# Designing an antibody Fv against the molybdopterin synthase sulfur carrier subunit

The target is the molybdopterin synthase sulfur carrier subunit from Bacillales: MQVNVLFFASMADRTGTSRWASTLPSSATIEDVKQMVIETFPHSAELLSICHVAVNQEYVKGNPVLQPLDEIAFFPPVSGG

The starting Fv, numbered sequentially along each chain (H: heavy, L: light, with target residues unprefixed), is: VH: QVQLVQSGAEVKKPGSSVKVSCKASGGSISNFGVSWVRQAPGQGLEWMGWIMSAPDMTNYAQKFQGRVIITADESSNTAYMELNSLKSEDTAVYYCAKDLNGGPGGRFKIFYGAFDIWGQGTMVTVSS VL: DIVLTQTPLSLPVSLGDQASISCRSSQSVKPLFGQTFLHWYLQKPGQSPKLLIYKVSNRASGVPDRFSGSGSGTDFTLKISRVEAEDLGVYFCSQYNDYMVVTFGAGTKLELK

Modelled complex:
């Protein structure tokens, strides 16, 4: 299944992009997305570990299972400062 | 319906600080983002920063980074903006504003940057 | 930061005229979640700003249908089909982006000829 990833603020700087499409197995979770981000953008790992996560414009907690074409956004808790 | 009521006008000397309050009613500030926007006399609107308390997030305009502190106190349902090292060019009306995306009984929602409810404004005058 | 340039800075009209205000961004206002976060406000003298249009084309609650918004990328437009006296004031566009930053245009004053 495909999901779309948005990188906000310093996450965009660390990955070199604000948008990234990813292909994942069905029943993949937020943690699976994070692992793929780390593998693709290793310099983002430390910042990613403290990001807030939103799925389809709602902040989420834990490790929810994703749906095809979900938009996952990573928001660093300290931006610009 | 959410309402935002700000603290009264202040006259300050250069080099001092000001802390403006923004009390919400009709909804909890933990359910929506709050921005601070200022307007110098006869000038346009200038965004200073925003705060969300669920999740706990802030962001500041680069121009104000290091001088502005935006906070929220959920127990009093009040947001605050503190601006330090005041200069005469900081003379302005300071507004707090609610982000459109949020409301009573809400879930944790992303910020839209569209401000549907505004406080009445607080005039801060910086003069020697 | 994204700079928003509004034209004209002053727009003299007669009541009943159609009015059009442009907002151009220094960079594309990138869609977030498939939506473009470009908004419009009206500020009347001595008042707080009032939200008119959010996300390019959505009218805020209580805003008459004579107001419409359009655009994409770098070019956005607010139109008033028939100007009424209550529409006079200063119009601002604003944007929100992937750096979680808001910026405003300098304003367009809608005033009587």
């Amino acid at each position: 299944m495909q999901v779309n990833v948005l990188f906000f603020a310093s996450m965009a700087d660390r990955t070199g992009t604000s948008r990234w499409a990813s292909t994942l197995p069905s029943s993949a979770t937020i943690e699976d997305v994070k692992q793929m981000v780390i593998e693709t953008f290793p310099h983002s790992a430390e910042l990613l570990s403290i990001c807030h996560v939103a799925v389809n414009q709602e902040y989420v907690k834990g490790n929810p299972v994703l749906q095809p074409l979900d938009e996952i956004a990573f928001f660093p808790p300290v931006s610009g400062g | 319906q959410v309402q935002l009521v700000q603290s009264g006008a202040e006259v300050k000397k250069p080099g001092s600080s000001v802390k403006v309050s923004c009390k919400a009613s009709g909804g909890s500030i933990s359910n929506f983002g709050v921005s601070w926007v200022r307007q110098a006399p006869g000038q346009g609107l200038e965004w200073m920063g925003w705060i969300m308390s669920a999740p706990d997030m802030t962001n500041y305009a680069q121009k104000f980074q290091g001088r502005v502190i935006i906070t929220a106190d959920e127990s009093s349902n009040t947001a605050y903006m503190e601006l330090n090292s005041l200069k005469s060019e900081d003379t302005a009306v300071y507004y707090c504003a609610k982000d459109l995306n949020g409301g009573p009984g809400g879930r944790f929602k992303i910020f839209y940057g569209a401000f549907d409810i505004w406080g009445q404004g607080t005039m801060v005058t910086v003069s020697s | 930061d994204i700079v928003l340039t509004q034209t004209p800075l002053s727009l003299p009209v007669s009541l009943g005229d159609q009015a059009s205000i442009s907002c151009r961004s220094s960079q594309s206002v990138k869609p977030l979640f498939g939506q473009t976060f470009l908004h419009w406000y009206l500020q009347k003298p001595g008042q707080s700003p009032k939200l008119l249009i959010y996300k390019v084309s959505n009218r805020a609650s209580g805003v008459p249908d004579r107001f419409s918004g359009s655009g994409s990328g770098t070019d956005f437009t607010l139109k008033i089909s028939r100007v009424e006296a209550e529409d006079l004031g200063v119009y601002f566009c604003s944007q929100y982006n992937d750096y979680m930053v808001v910026t405003f245009g300098a304003g367009t004053k809608l005033e009587l000829k």

None of these binders has been made or tested, so every structure and binding effect is a prediction.

Variant 1. A note on H:R107K + L:P31K: predicted binding stays put. Neither arginine nor lysine at H:107, in CDR-H3, keeps a steady contact with the target. In CDR-L1, the backbone of L:P31 hydrogen-bonds to R19, whereas the lysine only brushes that residue. The lost bond appears to matter little, and the starting design remains the best so far.

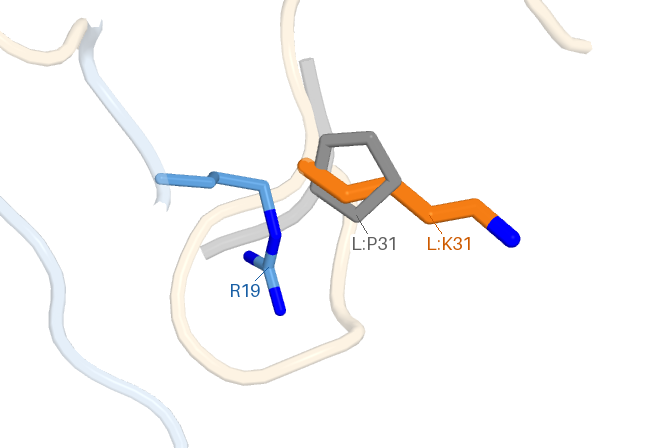
L:P31K beside R19, with the old side chain gray, the new one orange and the target blue. Only one of the repeated predictions is pictured each time, with dashes for its possible hydrogen bonds; the text follows the consensus of the predictions, so the two can differ.

Variant 2. When H:N59Y + L:L32M is modeled, the complex is stabilized. In CDR-H2, H:N59 rests only against S79. The larger tyrosine reaches A9, P76, V78 and S79 and hydrogen-bonds to the backbone of P76, pairing a broad nonpolar face with a polar tip. Leucine and methionine at L:32 both lie against F8. The tyrosine is the likelier source of the gain, though the mutations are not separated here. Both are carried forward.

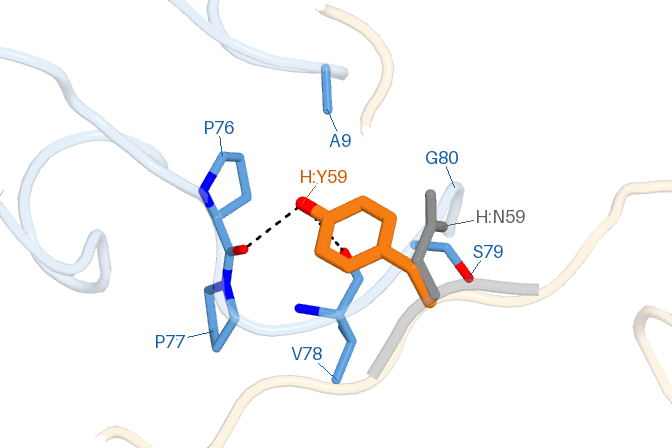
H:N59Y with A9 and the target stretch from P76 to G80.

Variant 3. Carrying H:P55L + H:F108D, the Fv is predicted to be a weaker binder than the best design so far. In CDR-H2, the leucine keeps the proline's contact with the target's Y59 but trades H52 for K61. In CDR-H3, the aspartate preserves the backbone hydrogen bond to Y59 but loses the phenylalanine's packing against it. A small charged group is plausibly a poor partner for that aromatic residue, although either mutation could contribute. Neither is kept.

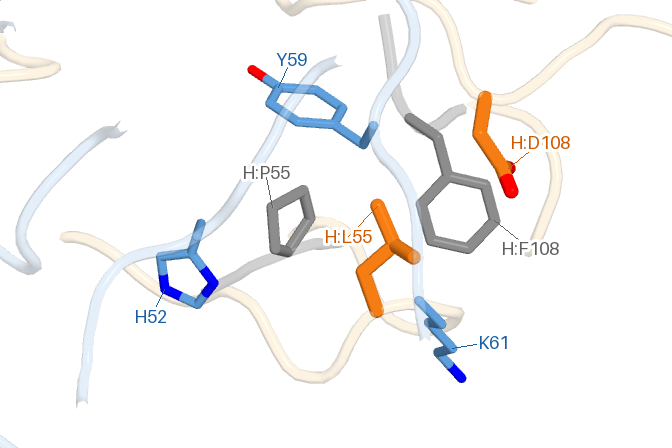
H:F108D and H:P55L with the target's H52, Y59 and K61.

Variant 4. Predicted binding strength for H:I110R + L:K30L seems far lower than for the best design so far. H:I110, in CDR-H3, makes a backbone-to-backbone hydrogen bond with Q57 and nestles against Q57 and Y59, while L:K30 only grazes S18. The variant yields no reliable bound structure, so its contacts cannot be read. Placing a long, charged side chain in the isoleucine's niche is the more likely cause. Both mutations are dropped.

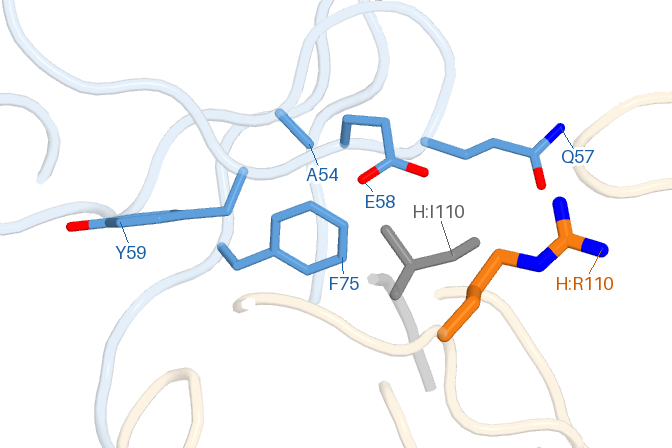
H:I110R with the target's A54, Q57, E58, Y59 and F75.

Variant 5. A note on H:T58R: predicted binding goes up. Threonine and arginine at this CDR-H2 position make the same backbone-to-backbone hydrogen bonds with P77 and S79. The new side chain gains no steady partner, so the contacts do not explain the improvement. The arginine joins the best design so far.

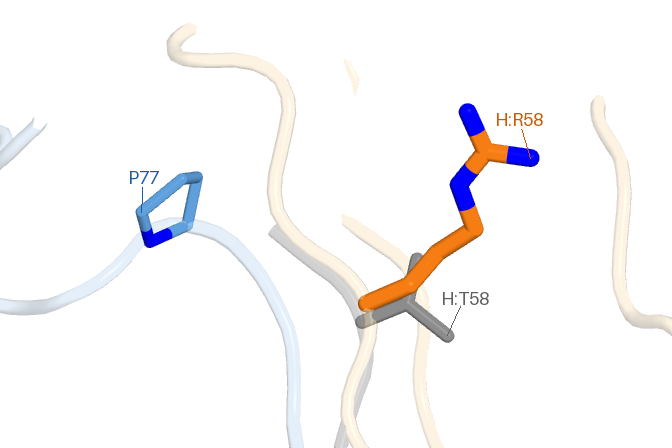
H:T58R near the target's P77.

Variant 6. When L:F33V is modeled, the complex is destabilized. This CDR-L1 phenylalanine covers L6, F8, E71, A73 and F75 on the target's strands, along with Q57. Valine manages only glancing contacts with L6, R19, Q57 and E71. Being hydrophobic is apparently not enough, since the side chain must also be large enough to span the patch. The phenylalanine stays.

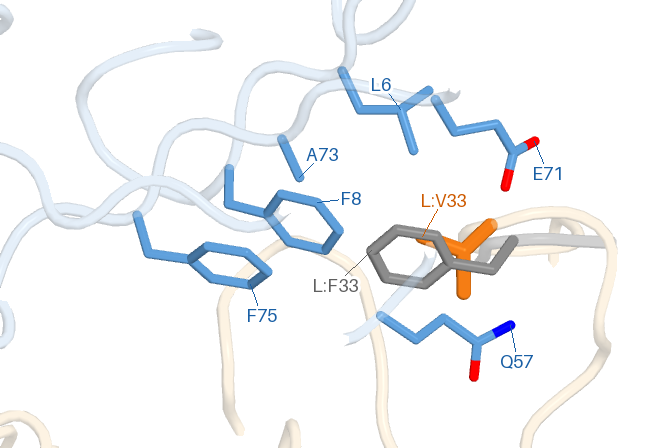
L:F33V with the target's L6, F8, Q57, E71, A73 and F75.

Variant 7. Carrying H:K109F, the Fv is expected to bind more weakly than the best design so far. The CDR-H3 lysine forms a salt bridge with E58, and phenylalanine can lean on that glutamate but cannot pair with its charge. Nearby, H:I110 gains F75, while H:Y59 loses P76 and H:F108 loses K61. The missing salt bridge is the simplest explanation, and the lysine is retained.

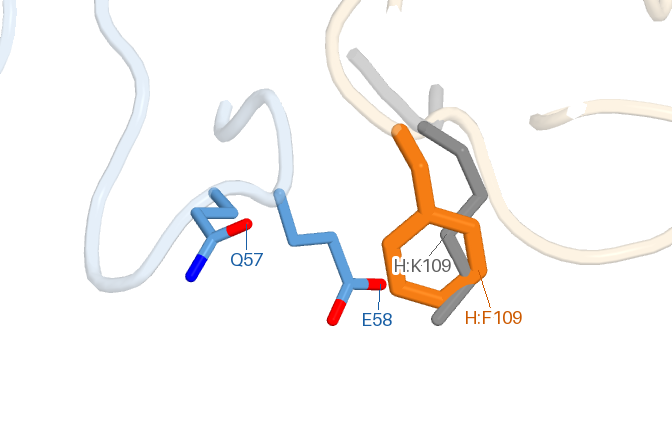
H:K109F beside the target's Q57 and E58.

Variant 8. Predicted binding strength for H:P55I + H:F108K + H:K109L + H:I110F seems much lower than for the best design so far. H:I55 trades H52 for K61. H:K108 loses all steady contact, including the backbone bond to Y59, and H:L109 touches Y59 instead of bridging to E58. H:F110 lies against Q57, Y59 and F75 but lacks the backbone bond to Q57. CDR-H3 thus gives up three polar anchors, which extra nonpolar contact probably cannot replace. All four mutations are discarded.

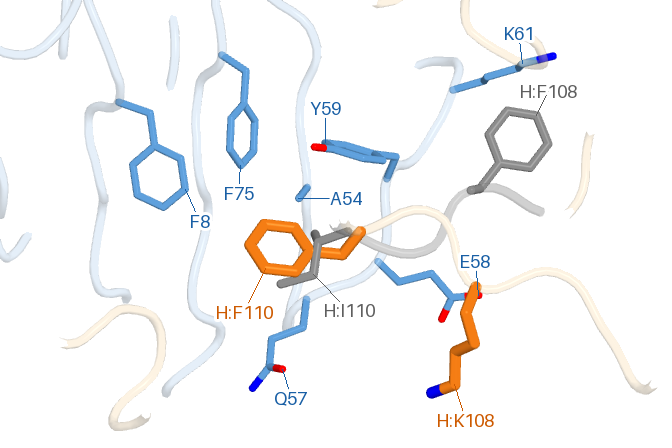
H:I110F and H:F108K with F8, F75 and the target stretch around Q57, E58 and Y59.

Variant 9. A note on H:P55I alone: predicted binding is about unchanged. The isoleucine again contacts Y59 and K61 in place of H52 and Y59. CDR-H2 gains some contacts, including a backbone bond from H:A54 to K61, but loses the backbone bonds of H:D56 and H:R58. These changes seem to cancel, which points to the CDR-H3 mutations as the main trouble in variant 8. The proline stays.

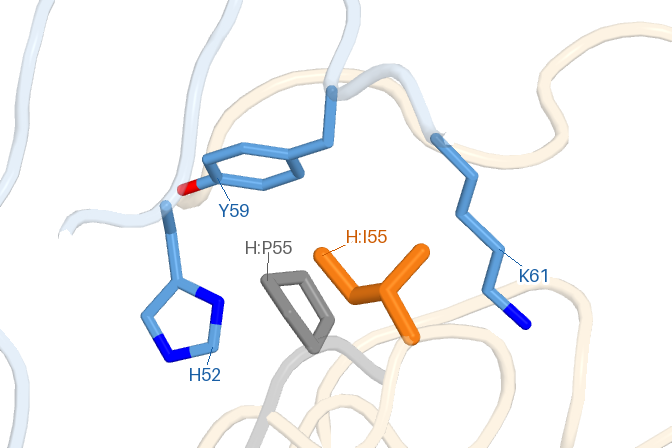
H:P55I with the target's H52, Y59 and K61.

Variant 10. When H:I110H is modeled, the complex is strongly destabilized. Histidine only skims Q57, losing both the backbone bond to it and the packing against Y59. H:Y59 also slips off P76, and H:F108 off K61. A flat, polar ring seems a poor substitute for a compact, branched hydrocarbon here, and the mutation is not kept.

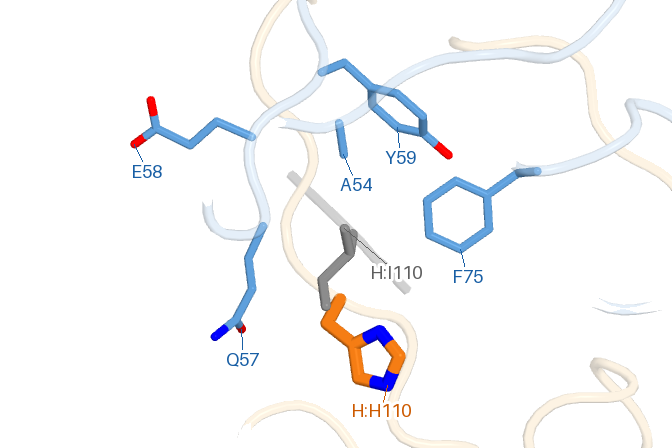
H:I110H with the target's A54, Q57, E58, Y59 and F75.

Variant 11. Carrying H:M52L + L:T36I + L:Y99I + L:V102I, the Fv is predicted to be a stronger binder than the best design so far. In CDR-H2, leucine sits firmly against the target's Y59, which the methionine now only brushes. In CDR-L3, L:I99 keeps the contact with A9 but gives up the tyrosine's packing and hydrogen bond with D13. Positions L:36 and L:102 have no steady target contact before or after. Better packing at Y59 may help, but no single mutation can be credited. All four are carried forward.

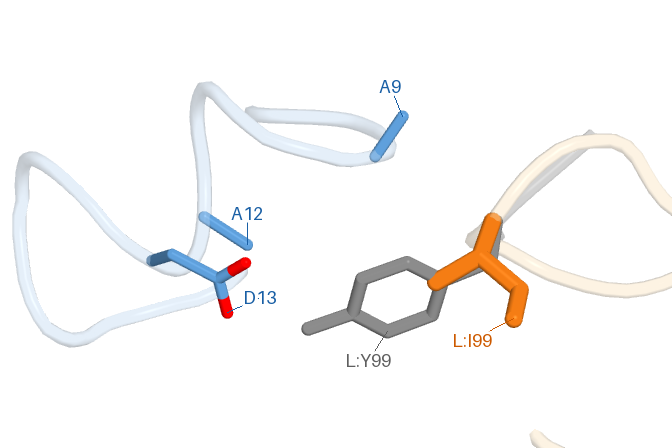
L:Y99I with the target's A9, A12 and D13.

Variant 12. Predicted binding strength for H:I110K seems far below that of the best design so far. The isoleucine's hold on Q57 and Y59 gives way to a model with no trustworthy binding arrangement. This lone mutation echoes variant 4 and suggests that the niche does not accept a positive charge, even with E58 next door. The isoleucine remains.

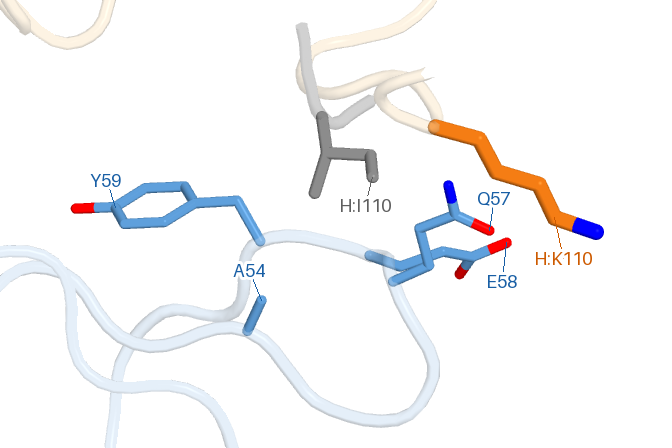
H:I110K with the target's A54, Q57, E58 and Y59.

Variant 13. A note on H:Y59R: predicted binding drops sharply. Arginine touches only S79, giving up A9, P76, V78 and the hydrogen bond to P76. The backbone bonds from H:R58 and H:Y60 to S79 also disappear, as does the contact of L:F33 with F75. A flexible, charged side chain probably cannot settle on this largely nonpolar surface as the ring does. The tyrosine is retained.

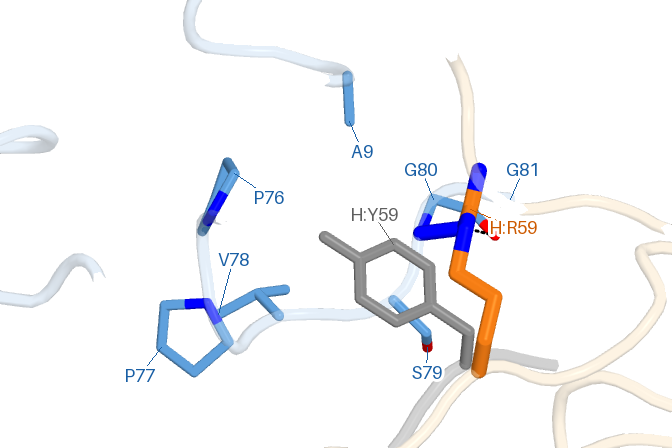
H:Y59R with A9 and the target stretch from P76 to G81.

Variant 14. When H:P55Y + H:R58T + H:Y59N + L:M32L is modeled, the complex is greatly destabilized. H:Y55 contacts the target's Y59, V60 and K61 and hydrogen-bonds to the backbone of V60, while L:L32 still meets F8. However, H:T58 has no steady contact, H:N59 only grazes V78, and H:M57 leaves F75. These reversions undo variants 2 and 5, and the new contacts at H:55 apparently cannot compensate. Nothing is carried forward.

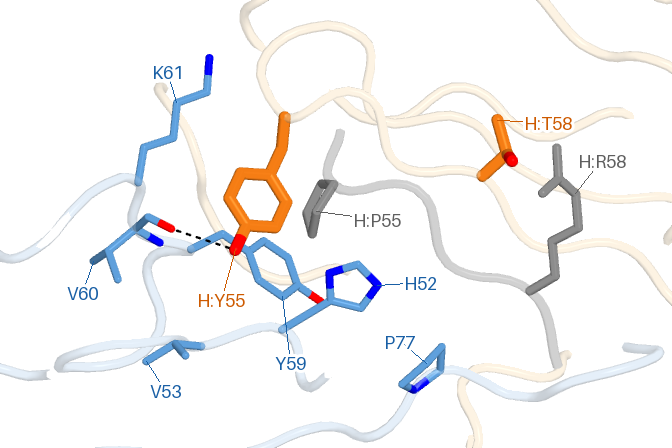
H:P55Y and H:R58T with the target's H52, V53, Y59, V60, K61 and P77.

Variant 15. Carrying L:D98G, the Fv is expected to be a far weaker binder than the best design so far. The CDR-L3 aspartate lies against F8 and makes a backbone-to-backbone bond with A9. Glycine loses both and only skims F75. The Fv shifts on the target, and CDR-H2 loses contacts with H52 and F75. Glycine's flexibility may loosen the loop, showing how even a backbone bond can depend on a side chain. The aspartate stays.

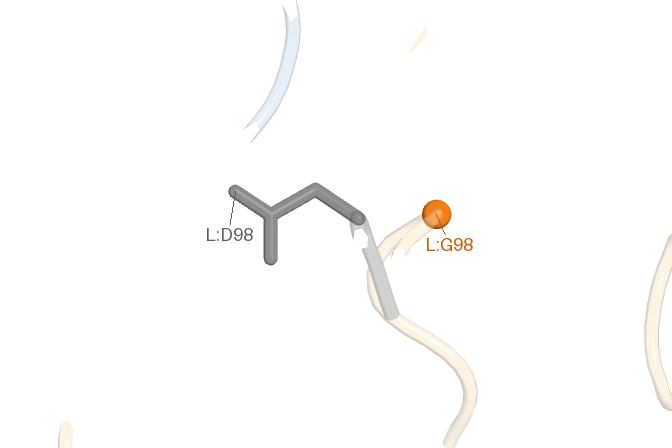
L:D98G, with the old binder laid onto the new pose and no target residue near enough to draw.

Variant 16. Predicted binding strength for H:L52V + H:Y59N + L:Q35E + L:I99Y seems much lower than for the best design so far. The shorter H:V52 no longer reaches the target's Y59, H:N59 keeps only V78, and L:E35 loses a faint contact with Q57. The backbone bonds of H:D56 and H:R58 go too. L:Y99 restores the hydrogen bond to D13, which apparently cannot offset the thinner CDR-H2 packing. The set is dropped.

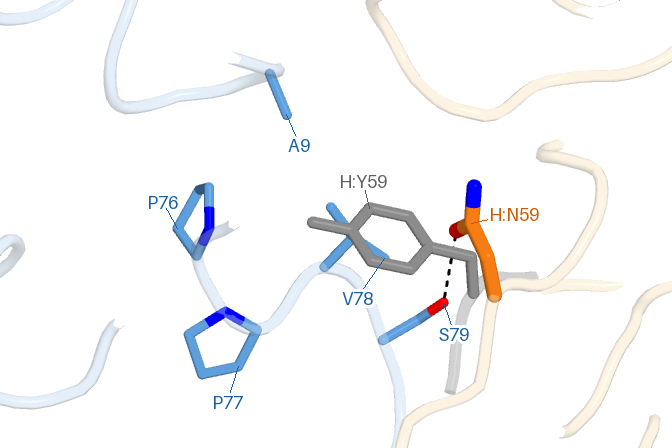
H:Y59N with the target's A9, P76, P77, V78 and S79.

Variant 17. A note on H:L52I + H:Y59F: predicted binding falls steeply. H:I52 still sits against the target's Y59. H:F59 keeps V78 and S79 but loses A9, P76 and the hydrogen bond, and H:Q65 no longer bonds to S79. Phenylalanine is tyrosine without the hydroxyl, so that group probably holds the ring in place, though a cost from H:L52I cannot be excluded. Neither mutation is kept.

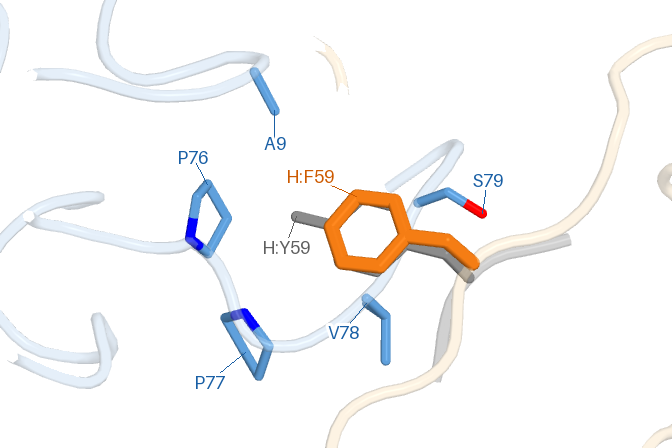
H:Y59F with the target's A9, P76, P77, V78 and S79.

Variant 18. When H:M57F + H:R58T + H:F108S + L:D98E is modeled, the complex is heavily destabilized. H:F57 keeps H52 and Y59 but loses the methionine's reach to F75 and P77, and H:T58 has no steady contact. H:S108 holds on to Y59 but not K61. L:E98 contacts F8 and A9, though without the backbone-to-backbone bond. H:Y59 also leaves A9 and gains H52. A rigid ring at H:57 may fit less well than flexible methionine, but the four effects cannot be separated, and all are discarded.

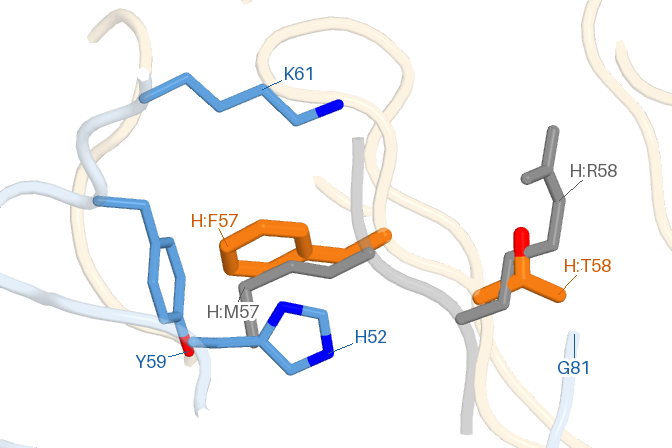
H:M57F and H:R58T with the target's H52, Y59, K61 and G81, the old binder laid onto the new pose.

The best design overall is variant 11, which carries H:M52L + H:T58R + H:N59Y + L:L32M + L:T36I + L:Y99I + L:V102I. It has a confidently modeled interface and is predicted to bind far better than the starting design.

Its sequence is: VH: QVQLVQSGAEVKKPGSSVKVSCKASGGSISNFGVSWVRQAPGQGLEWMGWILSAPDMRYYAQKFQGRVIITADESSNTAYMELNSLKSEDTAVYYCAKDLNGGPGGRFKIFYGAFDIWGQGTMVTVSS VL: DIVLTQTPLSLPVSLGDQASISCRSSQSVKPMFGQIFLHWYLQKPGQSPKLLIYKVSNRASGVPDRFSGSGSGTDFTLKISRVEAEDLGVYFCSQYNDIMVITFGAGTKLELK

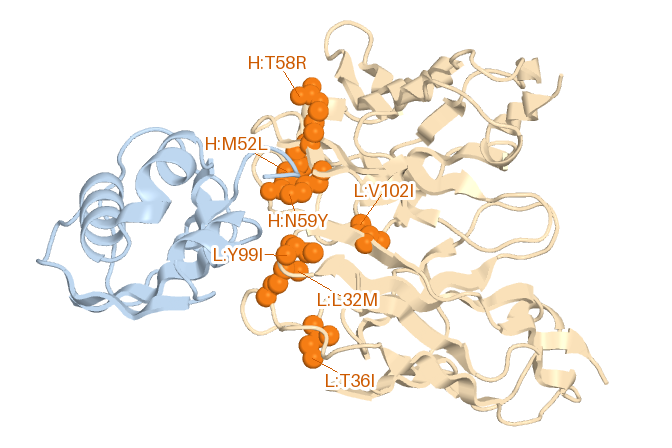
The whole final complex, with the target pale blue, the binder pale orange and the side chains that differ from the start as orange spheres.

The predictions favor a binder that holds three parts of this target. At the Q57 to K61 loop, they favor backbone bonds from H:F108 and H:I110, a positive charge at H:109 facing E58, and nonpolar packing around Y59. Isoleucine is preferred at H:110, where every charged or ring-bearing replacement fares badly. At the P76 to S79 loop, they favor tyrosine at H:59, offering both a ring and a hydroxyl, with methionine at H:57 and arginine at H:58, whose benefit remains unexplained. Around F8, A9 and F75, they favor a large aromatic side chain at L:33 and aspartate at L:98 with its backbone bond intact.

Position H:55 tolerates isoleucine, and the bonds to R19 and D13 appear dispensable. The predictions argue against charge at H:59 or H:110, a small side chain at L:33, glycine at L:98, and giving up CDR-H3's polar anchors for added hydrophobic bulk.